Researcher: The target is subunit B of aspartyl/glutamyl-tRNA amidotransferase from Actinomycetes. Its site is a largely acidic surface of strands and loops with hydrophobic patches, and the binder is an antibody Fv.

Target sequence: MSESATLVVEVHVPLTPDTEVAEGESRFPWIESLVEFTTELDEAGDIFVVEEGDVFNDAYVIVITGADESTLTGIANRVANLPGIPTGVFAVVTDSDAEELGQGTTIEIS

Starting Fv: VH: QVQLVQSGAEVKKPGASVKVSCKAFGYGSTSYSIHWVRQAPGQGLEWVGWISAYNGNANYAQKFQGRVTMTRDTSISTAYMELSRLRSDDTAVYYCARYDGEDGLGFIWGQGTMVTVSS VL: DIQMTQSPSSVSASVGDRVTIACRASESISMGLNWYQQRPGKAPQLLIYAADTLASGVPSRFSGSGSGTDFTLTINSLQPEDFATYYCQQFISRRLTFGGGTKLEIK

The two are predicted to dock like this:
């Protein structure tokens, strides 16, 4: 029991530039909203944010834990429904023993 | 709102080691990977490696493999870079850097630590 | 690793001039490019991220363009404070790489 690795979910949001924004405006306006969303959940104690944004394989990745798999995967779905989030969001279900991002079971979200 | 503050300048002899610290301050100062970048006098920026917030593992540029170790102490929000078997061409300013988080995909940088290696 | 080639290595220019700086990646990095300004004795400071987005507080005389492998930083109407060194940096690979730098000097 106590020797088990901790469940971790990676939420991968594709870095698809928003071509509709004006020149000089952010091509990824959703990043700030995404960071706010996960930060609020962490501060409320609903989840623990292991990593608050990294770039991996053309995606912006948030790593979360601190809840069961259905809760963490449900948060990935809520991310996909935030305003401006590109299509192609996916989750990777893995654990704290993973040596790199993307190592685990991929669940298509959007 | 996050600041990275590095340890002070070091003067070392060839063959010695140096350990540079990088402490994060401010709200939201947790859960970010730390990159280390150096700049020799009059030269460009050179990536040394990074330590993952995800699992604490480090990845190093090939030229530093076997001589650099990156660690962290999350209880005091501090990352470390130790470079061993120093040579004169390791003389550089060493920076830590991380993503800004709120303002997009750019890095914020520590103030730099000058390491001078001379006989 | 992704190689970043920056040109020119130095530019002499006068206040009021328009300056362009080029950066080329060895493979496509989409819009995964940052530009930094560095004054002597200071850490690099973010100028433009994601190829064309100005960082907070950066004057509008700076602009970035490009995607894929070819990128440009433009400074319109050069000011005295713009004499510094400029670096491009890709962020698509976590094994970060930088351009060689462009030193902008007063003529």

Modeller: Every structure and binding effect here comes from computation rather than measurement. HC and LC mark the binder's heavy and light chains, each numbered sequentially, and unlabelled residues belong to the target. Each mutant is built on and compared with the reference, the best design so far.

Researcher: HC S33, in CDR-H1, hydrogen bonds to target E51. What does HC S33R do?

Modeller: It is predicted to weaken binding greatly. No reliable bound arrangement emerges, so contacts cannot explain the loss. Arginine may simply be too long for this spot, despite its complementary charge.

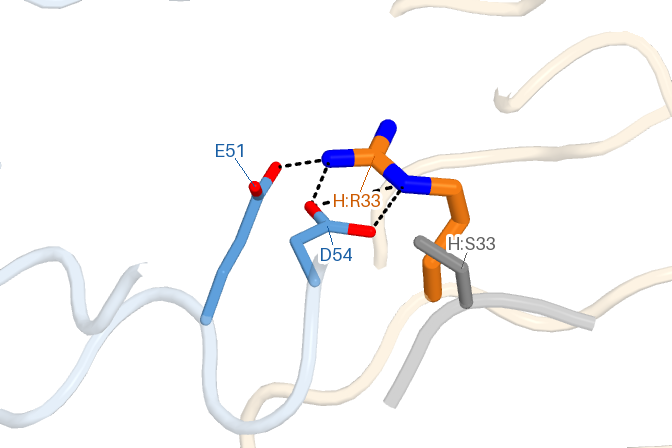
HC S33R near target E51 and D54, with the old side chain gray, the new one orange and target residues blue. Here and below, any dashes link polar atoms that lie close in one sampled model; some don't hold up in repeat predictions, and the text doesn't count them.

Researcher: HC Y32 rests against E52, while LC I92 in CDR-L3 grazes V55 and D58. What about HC Y32R with LC I92K?

Modeller: The pair is predicted to strengthen binding and becomes the reference. The arginine forms a salt bridge with E52, and the lysine forms one with D58, adding a backbone hydrogen bond to target N57. Matching the acidic surface probably helps, though this mutant cannot separate the two contributions.

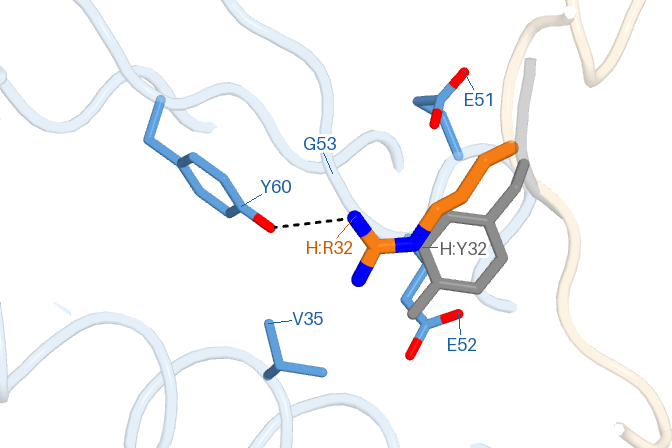
HC Y32R with target E51, E52 and G53.

Researcher: In CDR-H3, HC D103 hydrogen bonds to S26. How does HC D103T fare?

Modeller: Predicted binding weakens. Threonine loses that bond and only brushes I31, apparently a poor exchange.

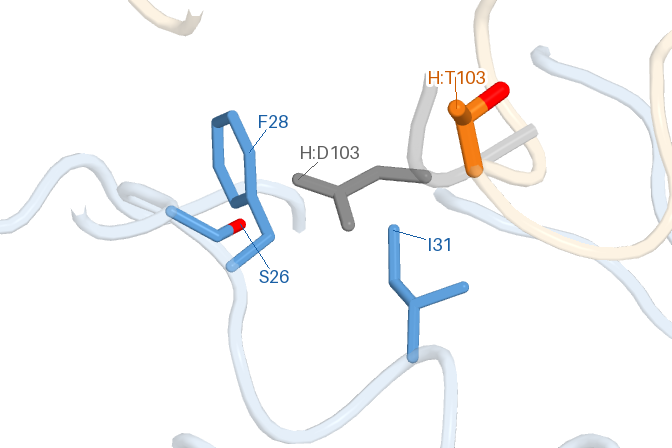
HC D103T with target S26, F28 and I31.

Researcher: And HC D103Y, putting a ring in place of that same S26 partner?

Modeller: This too is predicted to weaken binding. Tyrosine lies against I31 and E32 and hydrogen bonds to E32 and, through its backbone, Y60. However, the S26 bond goes, as do bonds from HC S33 to E51 and HC N57 to A98. Both replacements suggest that aspartate helps seat the loop.

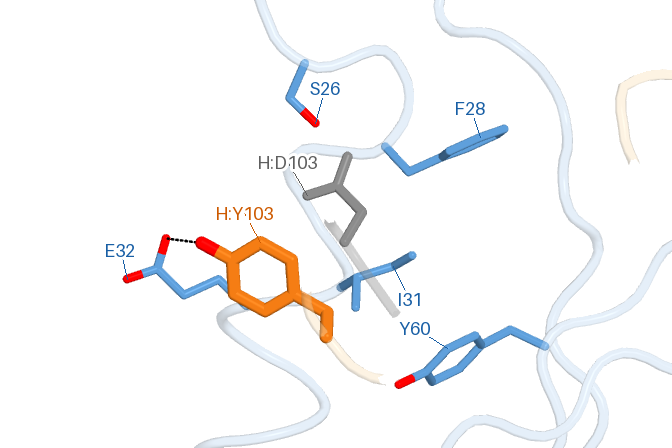
HC D103Y with target S26, I31, E32 and Y60.

Researcher: HC S52 in CDR-H2 has no consistent target contact. What happens with HC S52M?

Modeller: It is predicted to strengthen binding and is carried forward. Methionine lightly touches E51 and L101, and HC S33 gains a hydrogen bond to D54. It may fill spare space and settle its neighbours, but such sparse contacts leave the reason uncertain.

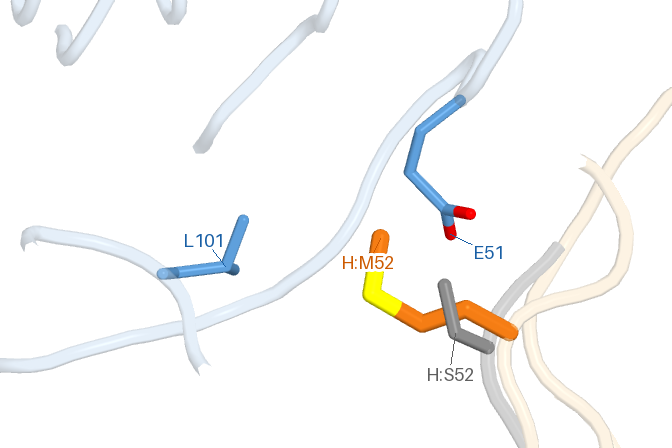
HC S52M with target E51 and L101.

Researcher: HC L105 in CDR-H3 sits among F28, I31 and Y60. How does HC L105M compare?

Modeller: Binding is expected to weaken. Methionine keeps F28 but trades I31 and Y60 for L15 and V55, while LC R94 loses its salt bridge to E100. Leucine's shape probably suits this hydrophobic patch better.

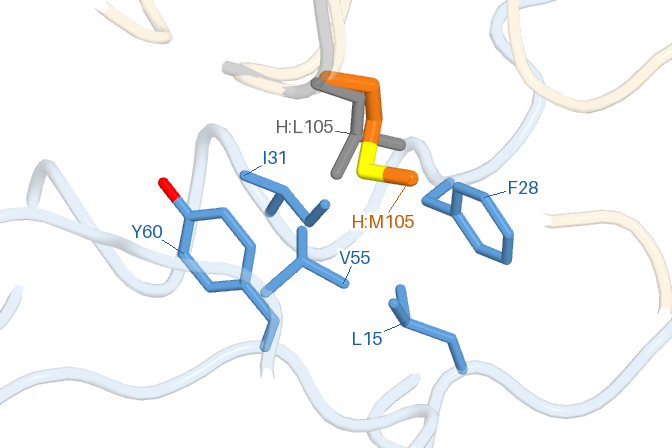
HC L105M with target L15, F28, I31, V55 and Y60.

Researcher: LC A50 in CDR-L2 lies against R27. What is the effect of LC A50E?

Modeller: The mutation is predicted to weaken binding. Glutamate contacts F28 and ends up near D58, where like charges probably repel. LC M31 also loses contact with P17.

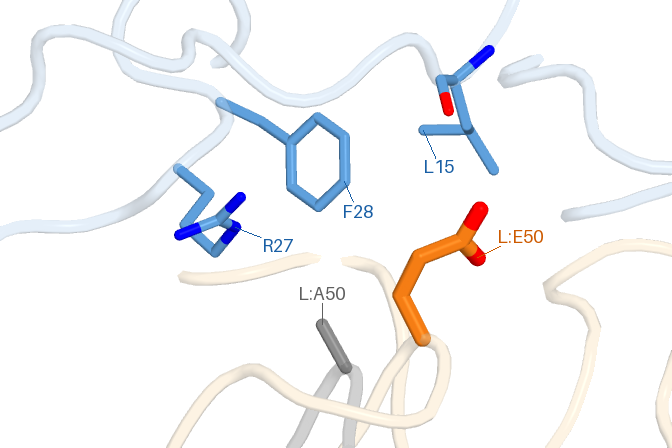
LC A50E with target L15, R27 and F28.

Researcher: What if that alanine beside R27 becomes tryptophan, LC A50W?

Modeller: Predicted binding stays about the same, so alanine remains. The ring reaches L15, R27 and F28, but LC M31 again loses P17, possibly offsetting the added packing.

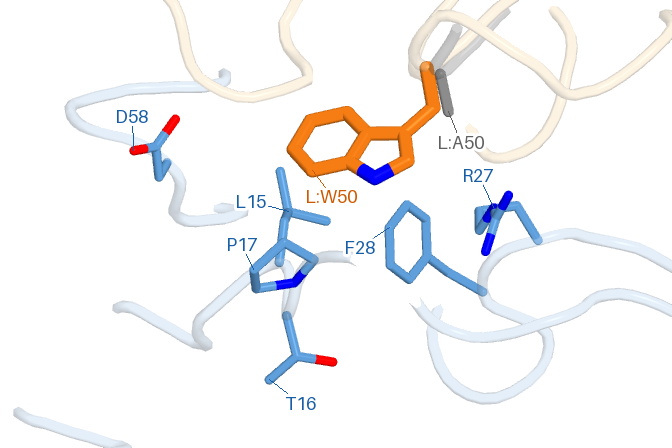
LC A50W with target L15, P17, R27 and F28.

Researcher: HC S31 touches V50 and shares a backbone hydrogen bond with E52, while HC N57 bonds to the A98 backbone. What about HC S31H plus HC N57L?

Modeller: They leave predicted binding essentially unchanged and are not kept. Histidine retains the backbone bond, leans on E52 and bonds to the V49 backbone. Leucine gives up the A98 bond for contact with E99. Gains and losses may cancel.

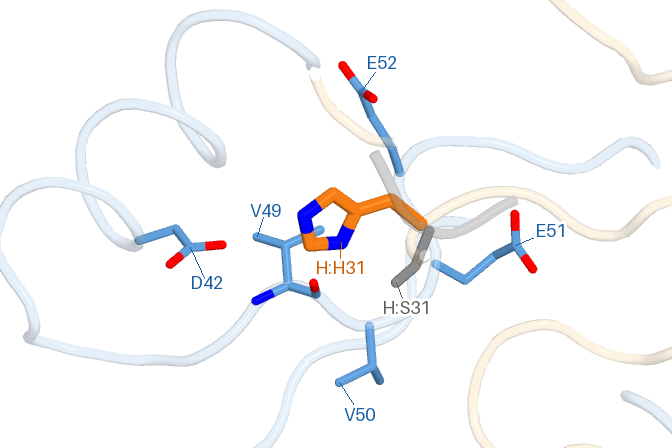
HC S31H with target V49, V50 and E52.

Researcher: HC G104 in CDR-H3 makes only glancing contact with Y60. What does HC G104P do?

Modeller: It is predicted to strengthen binding greatly, making this mutant the reference. Proline packs against I31. Elsewhere, HC Y99 meets D54, LC T53 meets E25, and LC L54 gains a backbone hydrogen bond with G24. Proline restricts a backbone that glycine leaves flexible, so it may hold the loop in a shape that fits the target.

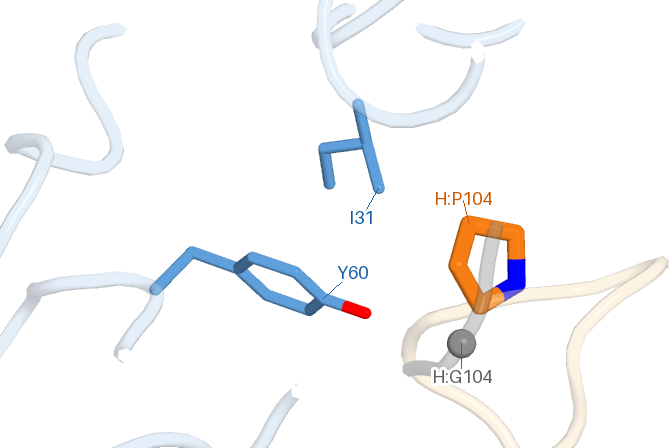
HC G104P with target I31 and Y60.

Researcher: LC K92 lies against D58 and forms a salt bridge with it. How does LC K92V fare?

Modeller: Modelled binding weakens. Valine scarcely reaches D58 and cannot pair with its charge. This single change supports a contribution from the lysine, probably through its salt bridge.

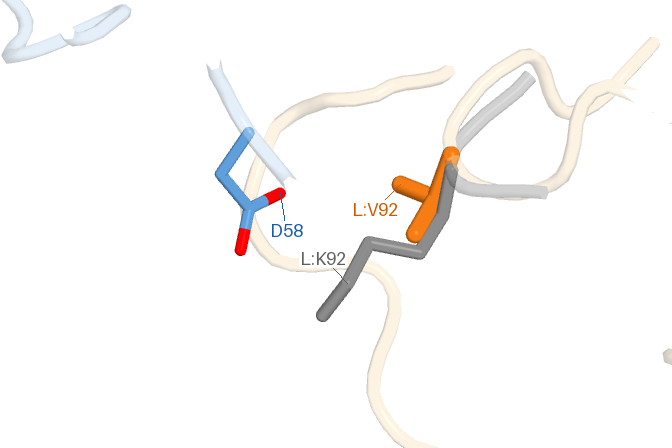
LC K92V with target D58.

Researcher: HC Y99 in CDR-H3 covers D54 and V55. And with HC Y99Q?

Modeller: That is predicted to weaken binding. Glutamine only skims G53, D54 and V55, and HC R32 loses its hydrogen bond to the G53 backbone. The broad ring likely supplies packing that a slimmer polar side chain cannot.

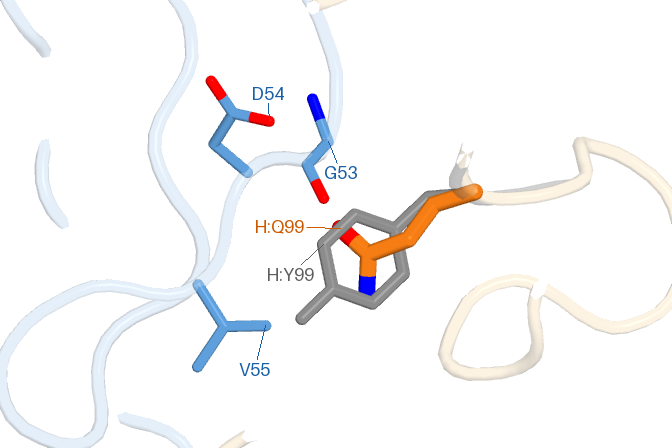
HC Y99Q with target G53, D54 and V55.

Researcher: In the current reference, LC A50 just brushes F28. What about LC A50Y?

Modeller: Little change in binding is predicted, and the reference stands. Tyrosine contacts P17, R27 and F28, but LC M31 loses P17, HC L105 loses I31 and HC Y99 loses D54. As with tryptophan, extra bulk seems merely to redistribute the packing.

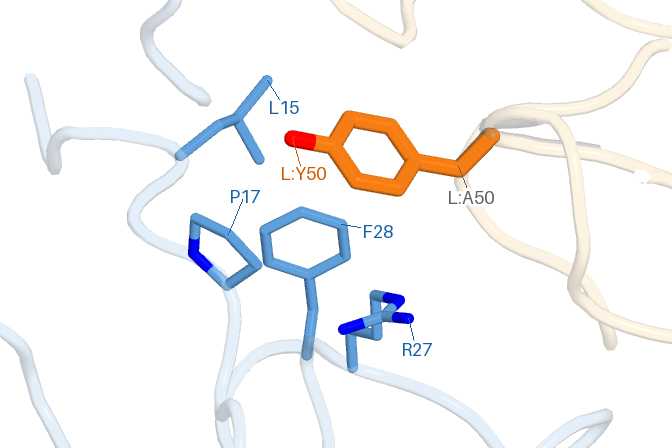
LC A50Y with target P17, R27 and F28.

Researcher: LC R94 in CDR-L3 forms salt bridges with D54 and E100 and touches F56 and L101. What follows from LC R94W?

Modeller: Predicted binding holds roughly level, and arginine stays. Tryptophan keeps only F56, while HC W50 gains contact with F56 and HC M52 with L101. That hydrophobic packing may compensate for the lost salt bridges.

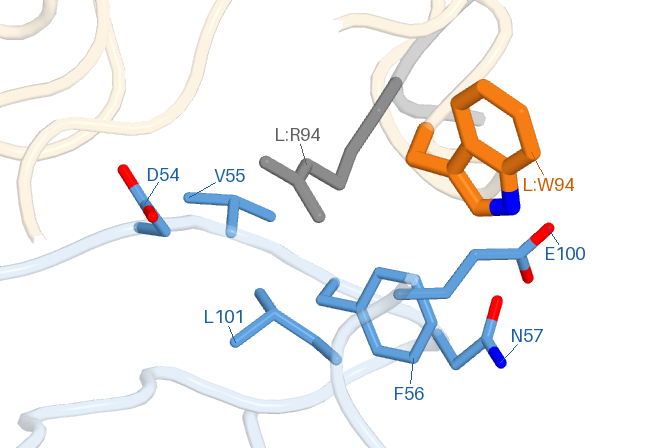
LC R94W with target D54, F56, E100 and L101.

Researcher: LC M31 in CDR-L1 rests on P17 and R27. LC T53 in CDR-L2 touches E25 and S26 and bonds to the E25 backbone. How do LC M31Y and LC T53F do together?

Modeller: They are predicted to weaken binding. Both rings retain the packing partners, and phenylalanine adds R27, but the E25 bond disappears along with the one between LC L54 and G24. Losing these bonds may be the cost, although neither mutation is isolated.

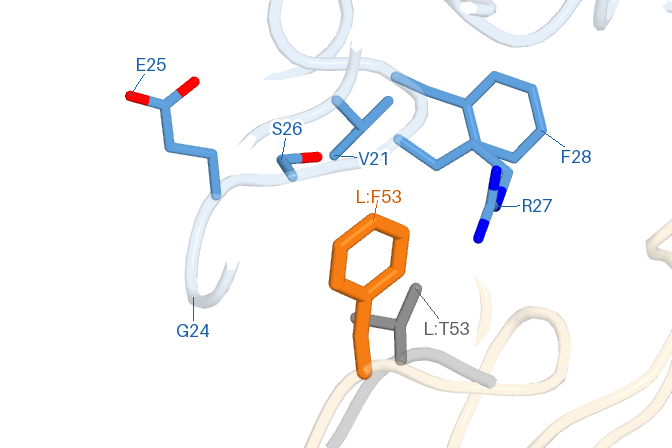
LC T53F with target G24, E25, S26 and R27.

Researcher: Framework residue LC Y49 grazes S26. What about LC Y49D with LC T53S, trimming the threonine that contacts E25 and S26?

Modeller: This pair is also expected to weaken binding. Serine keeps the E25 hydrogen bond but loses the packing, and aspartate finds no lasting partner. Reduced packing or added negative charge facing an acidic target could be responsible.

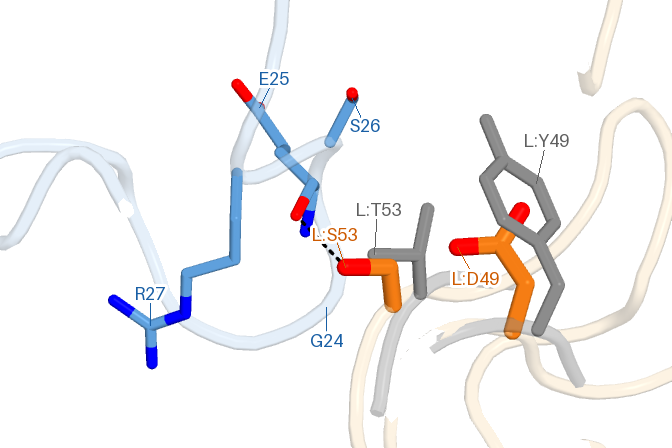
LC T53S and LC Y49D with target E25, S26 and R27.

Researcher: HC R32 pairs with E52 and bonds to the G53 backbone, while LC R94 pairs with D54 and E100. What do HC R32H and LC R94S do?

Modeller: Binding is predicted to be much the same, so neither is adopted. The salt bridges go, but histidine still touches E52 and serine touches F56. HC S31 gains a hydrogen bond to E52, and HC W50 meets D54 and L101, so neighbours may make up the difference.

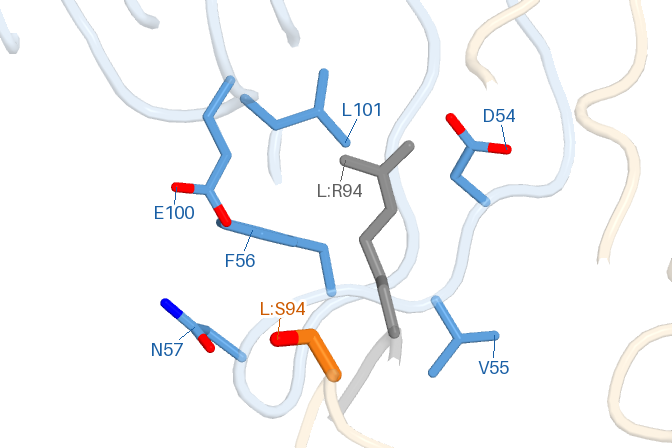
LC R94S with target D54, F56 and E100.

Researcher: HC L105 now contacts L15, F28, I31 and Y60, and LC D52 in CDR-L2 forms a salt bridge with R27. What about HC L105I with LC D52W?

Modeller: Together they are predicted to weaken binding. Isoleucine keeps F28 and Y60 but exchanges L15 and I31 for V55. Tryptophan lies against R27 without pairing with its charge. Either change could account for the loss.

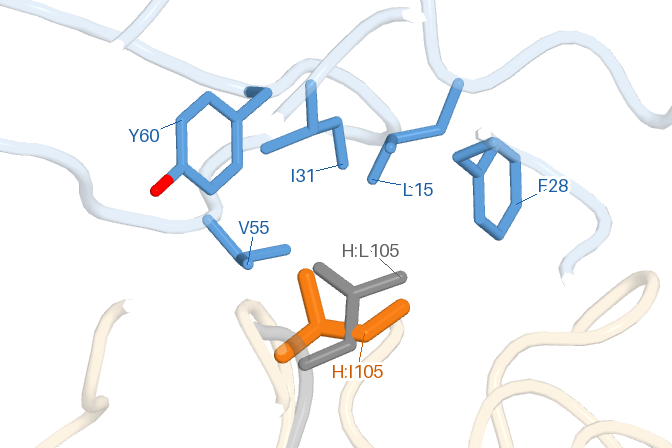
HC L105I with target L15, F28, I31, V55 and Y60.

Researcher: Which design ranks highest overall?

Modeller: The one carrying HC Y32R, HC S52M, HC G104P and LC I92K. This combination is predicted to strengthen binding greatly over the start, and its interface is modelled with confidence.

Final Fv: VH: QVQLVQSGAEVKKPGASVKVSCKAFGYGSTSRSIHWVRQAPGQGLEWVGWIMAYNGNANYAQKFQGRVTMTRDTSISTAYMELSRLRSDDTAVYYCARYDGEDPLGFIWGQGTMVTVSS VL: DIQMTQSPSSVSASVGDRVTIACRASESISMGLNWYQQRPGKAPQLLIYAADTLASGVPSRFSGSGSGTDFTLTINSLQPEDFATYYCQQFKSRRLTFGGGTKLEIK

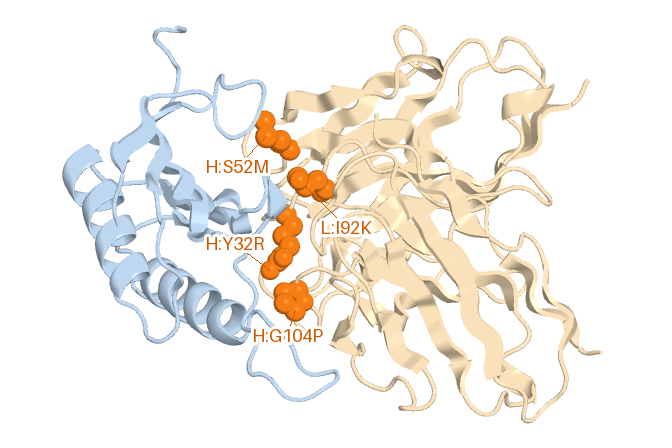
The final complex, with the target pale blue, the binder pale orange and side chains that differ from the start as orange spheres.

Researcher: So what does this target want from a binder?

Modeller: The predictions favor a closely fitted CDR-H3: proline at HC 104 against I31, leucine at HC 105 among L15, F28, I31 and Y60, tyrosine at HC 99 over D54 and V55, and aspartate retained at HC 103. In CDR-H2 they prefer methionine to serine at HC 52. HC Y54 covers V8, V50 and V63, though no mutant probes it.

Around that core, they favor lysine at LC 92 for D58 and a small hydrogen-bonding residue at HC 33 for E51. Arginine at HC 32 for E52, aspartate at LC 52 for R27 and threonine at LC 53 for E25 also look suitable, though that evidence comes from paired mutations. Not every salt bridge is needed, since LC R94 can be replaced with little predicted change.

They disfavor arginine at HC 33, negative charge at LC 50 near D58, and reshaping HC L105. Large rings at LC 50 bring no net predicted gain, which suggests weighing each new contact against those it displaces.